The target is the stress adaptor protein CpxP from Gammaproteobacteria: MMTFKKTMALAIALPLALGSASALAYGGGKHHNGQGGKGGCGQDDSRMFRQLDLTDAQKAELKDLRQANKENMRSNMAGRYSEMQAQHQKMQQLVLSENFDEAQVRAVAEEMSLQQVERRVAMLKQRHEMMQVLTAEQKTQLQELQADRSEKCQAKIEQRMERKQSN

The starting design is a 94-residue minibinder: HLTPKEQLYKEVEGFVMEAFDRFDALQKAFPGMTKAEREKAAAEYIDWLKGNAKAFRKEAVDDPQVLLVLDTLIPFLLLQVEFALQDADDADAK

Structure prediction before any mutation:
């Protein structure tokens, strides 16, 4: 029997794990698509940071980053209604016209999609800045905590689906 | 006088700004509270936040601009609340 002597090479996957966690924590990917029930599978990284033995200097730096990120988010969301109104009005004009102008419809749709991409990149950049406060050892510990939560979350989802099928 | 969609966008704007204002007020109130009081106040804020988000998702009916606002705002503020609770707990320990 030869197929189960797999040597699990320990891959250093900090970038991949951070990318996965970021996609789960923010509007990246399909986080709202997986929220059909109370599974707890959208929990953020904040509780995991407490388990990393952060120094007082690290805690202060993270607190400053969080306050700056809040102010930036508030500012970025302020005044978006003129943009939303303009896009709505343009799309409405195109929908109500006698002919379907596909080129202009595509241009408006692409502009809206680009805004989504830019917002997601900005949120990931903020997350990246917070991760740079951690040491390499703390990033490894965070990956382990994230892997453990992902395993527990999957088990909870499977258990919940089994109960709904039985009830 | 506004169209129904323009009214929706104005209401979403009002909700977004109020969500930040209420968070700031919550965070400012934490030093005067016990841990149990902070957790209760945070839970009430989260319920308010999620309740309004749910109502807007239902009213918006696949409006991608409203959904983008909510999908950005709600996770962000939930994270901010959790860190604010941790900061207050740390202050109690000192």
């Amino acid at each position: 029997m030869m197929t189960f002597k797999k040597t699990m090479a320990l891959a250093i996957a900090l970038p991949l794990a951070l990318g996965s966690a970021s996609a789960l924590a923010y509007g990246g990917g399909k986080h709202h698509n997986g929220q059909g029930g109370k599974g707890g599978c959208g929990q953020d990284d904040s509780r995991m940071f407490r388990q990393l033995d952060l120094t007082d200097a690290q805690k202060a730096e993270l607190k400053d980053l969080r306050q700056a990120n809040k102010e930036n988010m508030r500012s970025n969301m302020a005044g978006r209604y003129s943009e939303m109104q303009a896009q709505h009005q343009k799309m409405q004009q195109l929908v109500l016209s006698e002919n379907f102008d596909e080129a202009q419809v595509r241009a408006v749709a692409e502009e809206m999609s680009l805004q989504q991409v830019e917002r997601r990149v900005a949120m990931l950049k903020q997350r990246h800045e917070m991760m740079q406060v951690l040491t390499a050892e703390q990033k490894t510990q965070l990956q382990e905590l994230q892997a453990d939560r992902s395993e527990k979350c999957q088990a909870k989802i499977e258990q919940r689906m089994e109960r709904k099928q039985s009830n | 006088h506004l169209t129904p969609k323009e009214q929706l966008y104005k209401e979403v704007e009002g909700f977004v700004m109020e969500a930040f204002d209420r968070f700031d007020a919550l965070q400012k109130a934490f030093p005067g509270m016990t841990k149990a009081e902070r957790e209760k106040a945070a839970a009430e804020y989260i319920d308010w936040l999620k309740g309004n988000a749910k109502a807007f998702r239902k009213e918006a009916v696949d409006d991608p601009q409203v959904l983008l606002v909510l999908d950005t705002l709600i996770p962000f503020l939930l994270l901010q609340v959790e860190f604010a609770l941790q900061d207050a707990d740390d202050a109690d320990a000192k």

The site is largely helical. Binder helix 1 lies along the target from Lys70 to Gln89, where Met73, Met77, Tyr81 and Met84 offer nonpolar surface among charged and polar side chains. Binder helix 3 shares that surface and also reaches the target's basic Arg47, Arg50, Arg66 and Arg119. All structures and binding effects here are computed, not measured. Each trial alters the best design so far, called the reference.

Trial 1 makes E13L and L68E, and the predicted outcome is a large gain in binding. On binder helix 1, Leu13 keeps the glutamate's contact with target Tyr81 and adds Ala78. On helix 3, Leu68 lay against target Gln116 and Arg119, whereas Glu68 forms salt bridges with Arg80 and Arg119 while still touching Gln116. Each change plausibly matches its surroundings better, one nonpolar and the other basic, though their shares cannot be separated. Both enter the reference.

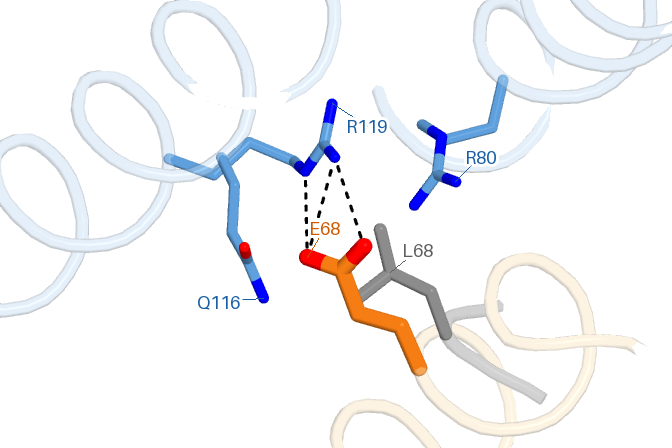
L68E beside target Arg80, Gln116 and Arg119, with the old side chain gray, the new one orange and target residues blue. Each close-up shows one of several predicted models, with close polar atoms joined by dashes; the text goes by what most predictions agree on, which may be fewer bonds.

In trial 2, F20V with Q80D is predicted to reduce affinity. Binder Val20 meets the same target residues as the phenylalanine, Lys70, Met73 and Arg74, but has less surface to offer. Binder Asp80 turns a glancing contact with target Arg66 into a salt bridge, and the binder docks differently. A new charge pair does not guarantee a better design, and the reference stands.

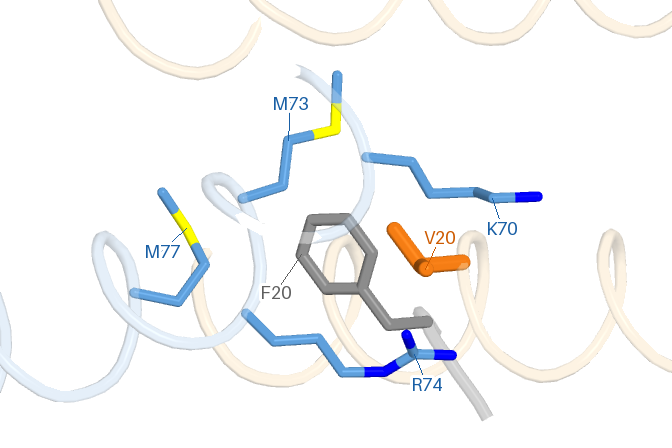
F20V with target Lys70, Met73, Arg74 and Met77.

Trial 3 evaluates Y9I with K50A, and the computed call is neutral. Binder Ile9 still rests on target Tyr81, Met84 and Gln85 but gives up the tyrosine's contact with His88. Binder position 50, on helix 2, makes no lasting contact in either form. The ring at position 9 seems dispensable, but a tie leaves the reference unchanged.

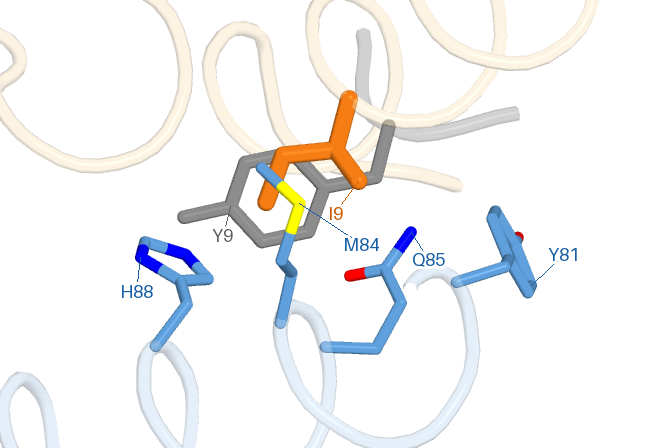
Y9I with target Tyr81, Met84, Gln85 and His88.

With K5R and V16L in trial 4, predicted affinity is retained. Binder Arg5 lies against target His88 as the lysine did, and binder Leu16 takes over the valine's contact with target Met77. Both changes conserve chemistry and partner, which probably explains the tie. Neither is kept.

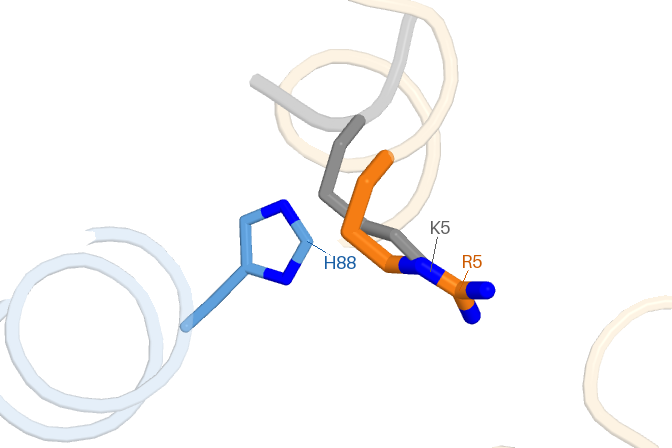
K5R next to target His88.

The modelled outcome of trial 5, V16I with F20E, is no real change in binding. The binder adopts a different pose, with its residue 16 moving from target Met77 to Met73. Binder Glu20 loses the ring's contacts with target Met73 and Arg74, stays against Lys70, and makes a salt bridge and a backbone hydrogen bond with Arg66. Polar contacts may be compensating for lost packing. The reference stays.

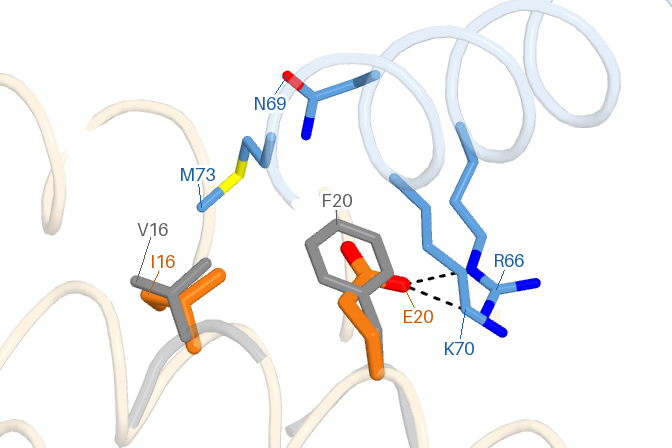
F20E and V16I with target Arg66, Asn69, Lys70 and Met73, the old binder laid onto the new pose.

In trial 6, M17W with L73R is predicted to reduce affinity sharply. The binder sits differently, and its Trp17 touches target Arg74 and Met77 where the methionine touched Arg74 and Ala78. Binder Leu73 only grazed target Met77, while the arginine meets target Met73 and brings a positive charge close to Arg80. Repulsion is a plausible cause, and both changes are dropped.

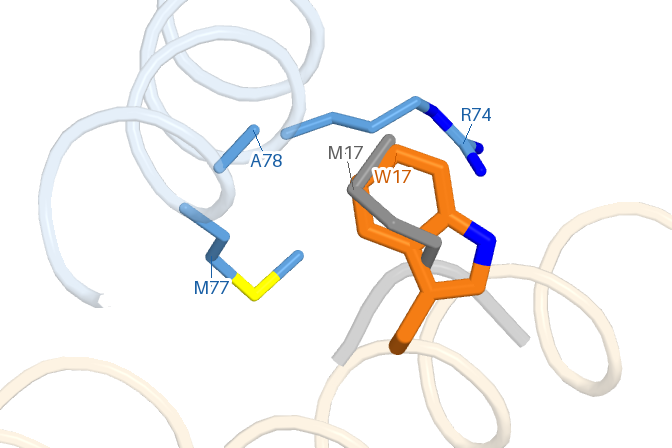
M17W with target Arg74, Met77 and Ala78.

Trial 7 tests L13V with F20W, and the computed call is strongly unfavorable. The shorter binder Val13 loses target Ala78 and Tyr81 and merely brushes Met77. Binder Trp20 keeps target Lys70, Met73 and Arg74 as the pose shifts. Lost reach at position 13 is a likely explanation, although the bulkier ring at 20 may contribute. The reference holds.

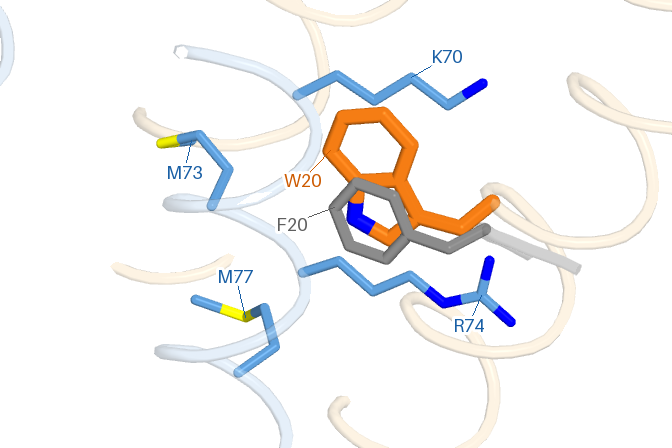
F20W with target Lys70, Met73, Arg74 and Met77.

With Q65W and T72W in trial 8, expected affinity stays level with the reference. Binder Gln65 touched target Met112 and hydrogen-bonded to the backbone of Met84, whereas the tryptophan spreads over Met77, Arg80, Tyr81 and Met84. Binder Trp72 adds target Arg80 to the threonine's partners, Met73 and Met77. The extra packing on helix 3 may only offset what is given up, and neither change is kept.

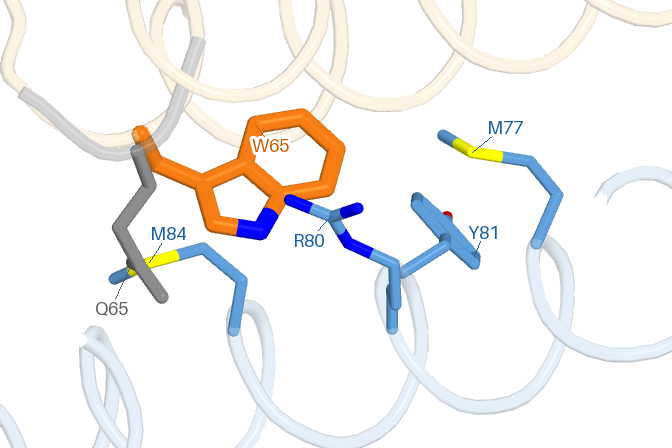
Q65W with target Met77, Arg80, Tyr81 and Met84, the old binder laid onto the new pose.

The predicted outcome of trial 9, D24W with V66N, is a large loss of binding. Binder Asp24 formed a salt bridge with target Lys70. The tryptophan lies against target Arg74 instead, and binder Phe20 also loses its hold on target Lys70. Binder residue 66 hardly reaches target Met84 either way. This points toward the lost charge pair, though asparagine, a poor helix former, could also unsettle helix 3. Both are discarded.

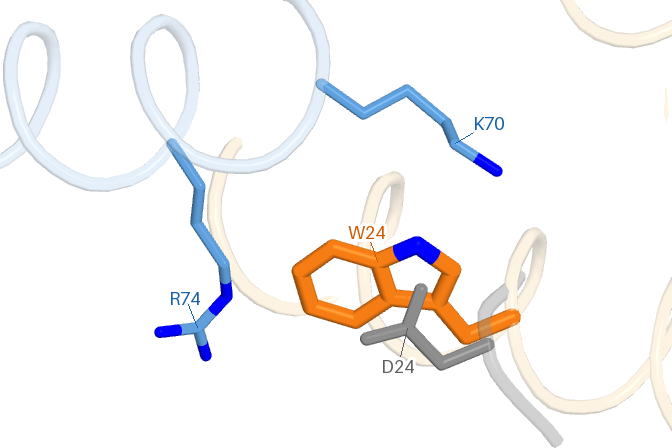
D24W with target Lys70 and Arg74.

In trial 10, L13Y with F83W is predicted to preserve affinity. Binder Tyr13 covers target Ala78 and Tyr81 just as the leucine did. On helix 3, binder Trp83 keeps target Arg66 and exchanges Ser46 for Phe49. Both positions appear to have room for a larger side chain, but the reference is unchanged.

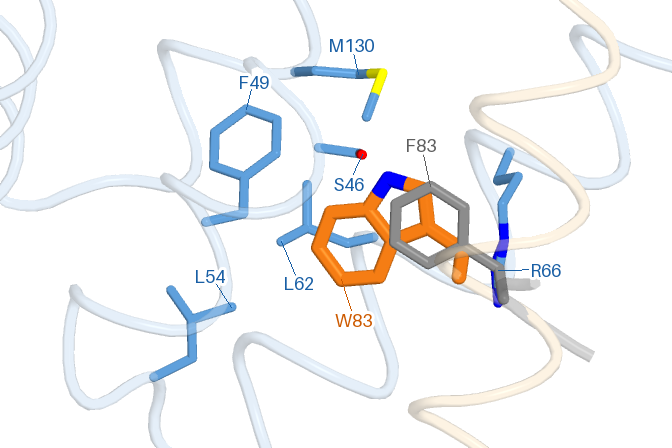
F83W among target Ser46, Phe49, Arg66 and Met130.

Trial 11 evaluates M17Y with D21A, and the modelled call is neutral. Binder Tyr17 retains target Ala78 but leaves Arg74, and binder Ala21 cannot make the aspartate's salt bridge to that arginine. Binder Asp24, one helical turn along, now pairs with target Arg74, suggesting that neighboring acids can cover for each other. Neither change is carried forward.

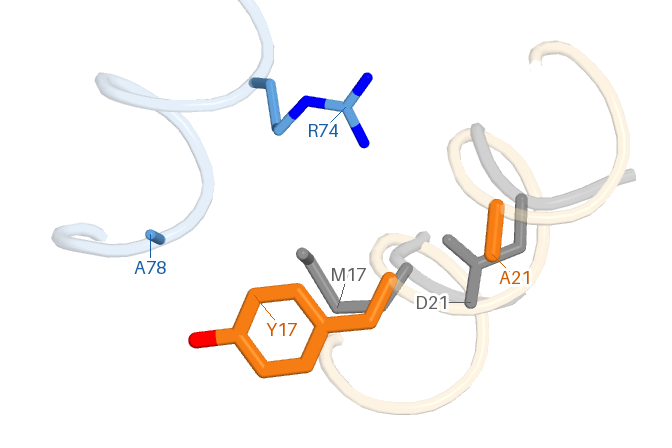
M17Y and D21A with target Arg74 and Ala78.

With L13F and L79S in trial 12, predicted affinity improves over the reference. Where binder Leu13 touched target Ala78 and Tyr81, the phenylalanine settles among Met77, Arg80, Tyr81 and Met84. Flexible methionines and a neighboring aromatic ring are good partners for a phenyl group. Binder residue 79 remains at the fringe, near target Ser46, so the contacts suggest Phe13 as the source without isolating it. Both changes join the reference.

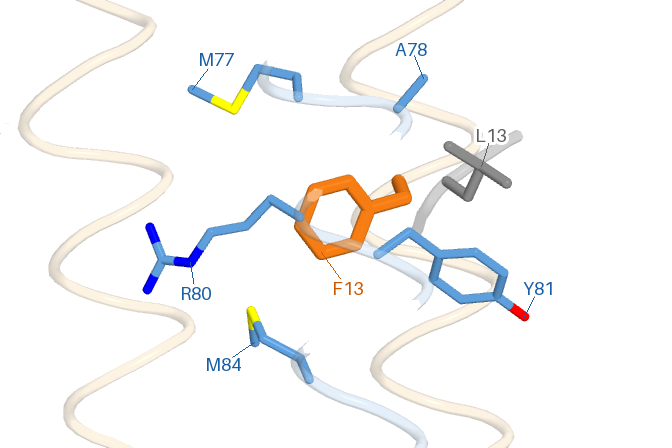
L13F with target Met77, Ala78, Arg80, Tyr81 and Met84.

The computed outcome of trial 13, E82N with Q86T, is essentially unchanged binding. Binder Asn82 gives up the glutamate's salt bridges to target Arg47 and Arg50 and hydrogen-bonds to Asp44. Binder Thr86 stays against target Arg50 but loses a hydrogen bond to the backbone of Ser46. The original polar contacts may be worth little once competition from water is considered, or the new ones may replace them. The reference stays.

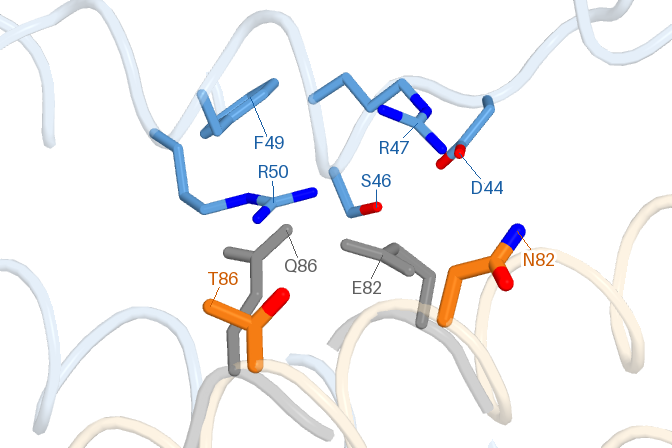
E82N and Q86T with target Asp44, Ser46, Arg47 and Arg50.

In trial 14, M17W with D71E is expected to preserve affinity. Binder Trp17 rests on target Tyr81 in place of the methionine's Arg74, Met77 and Ala78, while binder residue 71 has no persistent contact before or after. Tolerance of Trp17 here casts suspicion on L73R in trial 6, although the reference has since changed. Neither change is adopted.

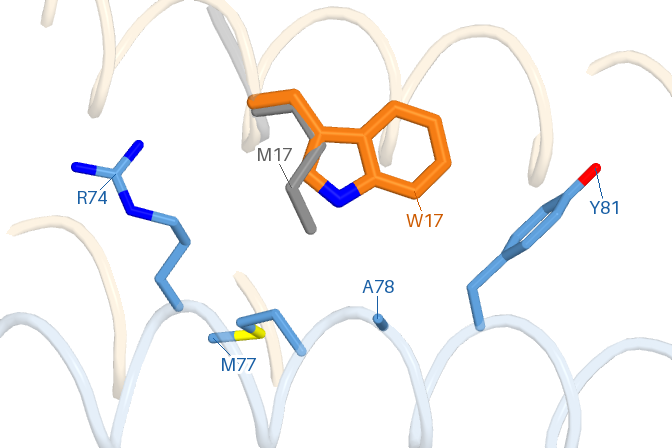
M17W with target Arg74, Met77, Ala78 and Tyr81.

Trial 15 tests D21Y with S79L, and the predicted call is unfavorable. Binder Tyr21 loses the salt bridge to target Arg74, and binder Met17 slips off that arginine too. The restored binder Leu79 lies against target Ser46. Binder Asp24 picks up target Arg74, as in trial 11, where losing the same bridge was tolerated. Tyrosine's bulk or the return of leucine could therefore matter, and the contacts do not settle which. The reference keeps Asp21 and Ser79.

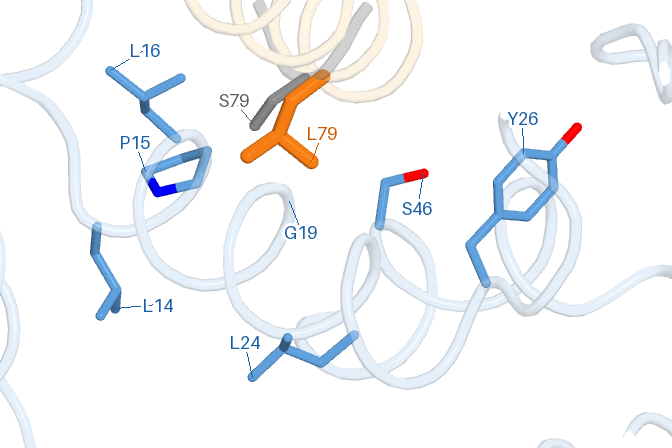
S79L with nearby target residues, including Leu24, Tyr26 and Ser46.

With P64E and V66K in trial 16, modelled affinity is retained. Binder Pro64 only skimmed target Ile12, and the glutamate finds no stable partner. Binder Lys66, like the valine, scarcely reaches target Met84. These peripheral positions seem to accept charge without profiting from it, and the reference stands.

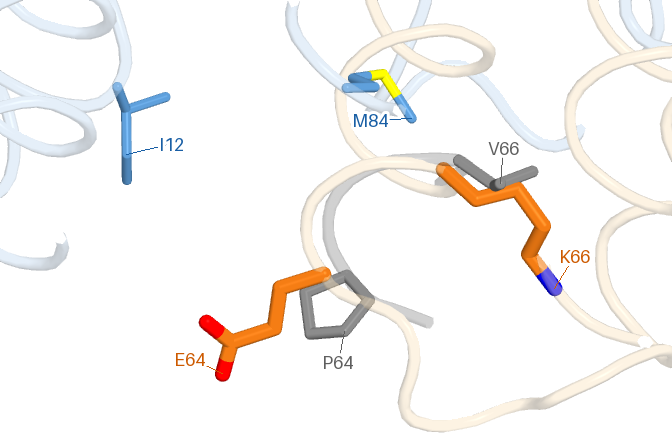
V66K and P64E with target Ile12 and Met84.

The predicted outcome of trial 17, Q27E with F83Y, is no real change in binding. Binder Glu27 turns a faint contact with target Gln67 into a hydrogen bond. Binder Tyr83 keeps target Ser46, Phe49 and Arg66 and adds Met130. Meanwhile binder Asp24 comes near the like-charged target Glu71, and binder Met17 leaves target Arg74, which may cancel any benefit. Neither change is kept.

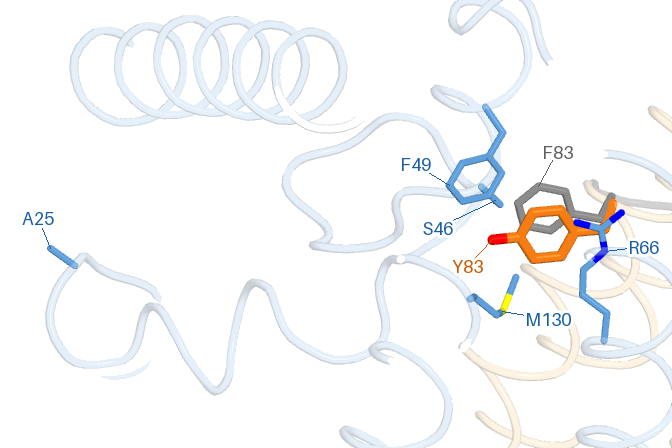
F83Y with target Ser46, Phe49, Arg66 and Met130.

In trial 18, E68D with Q80W is predicted to reduce affinity. Binder Asp68, a methylene shorter than glutamate, still pairs with target Arg80 but loses Arg119 and Gln116. Binder Trp80 trades a hydrogen bond to the backbone of target Arg66 for packing against Lys70 and Met73, while binder Phe76 loses target Asn69 and Lys70. Shorter reach, crowding or both could be responsible, and the reference is unchanged.

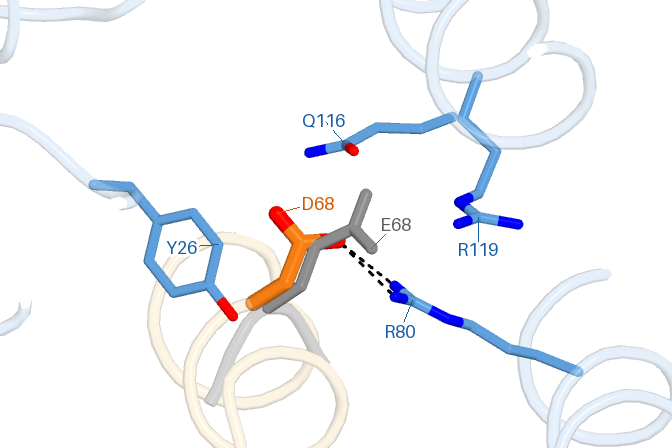
E68D with target Tyr26, Arg80, Gln116 and Arg119.

The best design overall comes from trial 12. It differs from the start by E13F, L68E and L79S, and its predicted binding is far better, with a confidently modelled interface.

Its sequence is: HLTPKEQLYKEVFGFVMEAFDRFDALQKAFPGMTKAEREKAAAEYIDWLKGNAKAFRKEAVDDPQVLEVLDTLIPFLLSQVEFALQDADDADAK

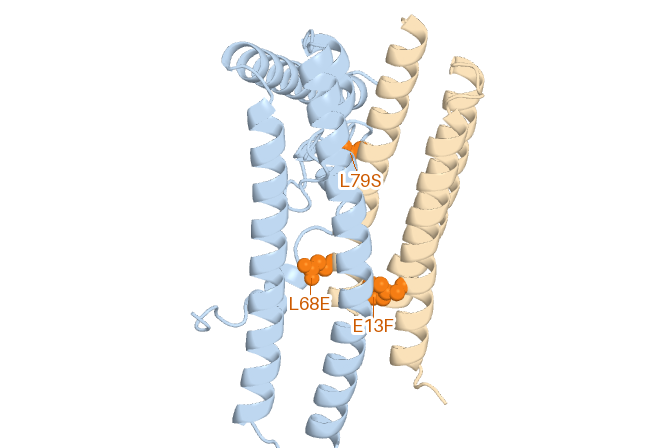
The whole final complex, with the target pale blue, the binder pale orange and side chains that differ from the start as orange spheres.

The predictions favor a binder that covers the target's Met73, Met77, Tyr81 and Met84 with nonpolar side chains and meets the surrounding basic residues with acids. Binder position 13 suits a large hydrophobic residue, with phenylalanine in the best design, and binder Tyr9, Val16, Met17, Phe20, Val69, Thr72 and Phe76 complete that surface. Among the binder's acids, Glu68 has the length to reach both target Arg80 and Arg119, Asp24 pairs with target Lys70, and either Asp21 or Asp24 can serve target Arg74. Further along helix 3, the models favor keeping glutamine at binder position 80, accept phenylalanine, tyrosine or tryptophan at 83, and tolerate smaller polar residues at 82 and 86.

Because the changes came in pairs, what to avoid is an inference. The predictions argue against a short or acidic side chain at binder position 13, a nonpolar or shortened one at 68, and a positive charge at 73 near target Arg80. They also discourage bulky aromatics in place of the binder's acids at 21 and 24, and valine or tryptophan in place of its Phe20. Added bulk alone brings no predicted reward unless its shape and chemistry suit the target surface beside it.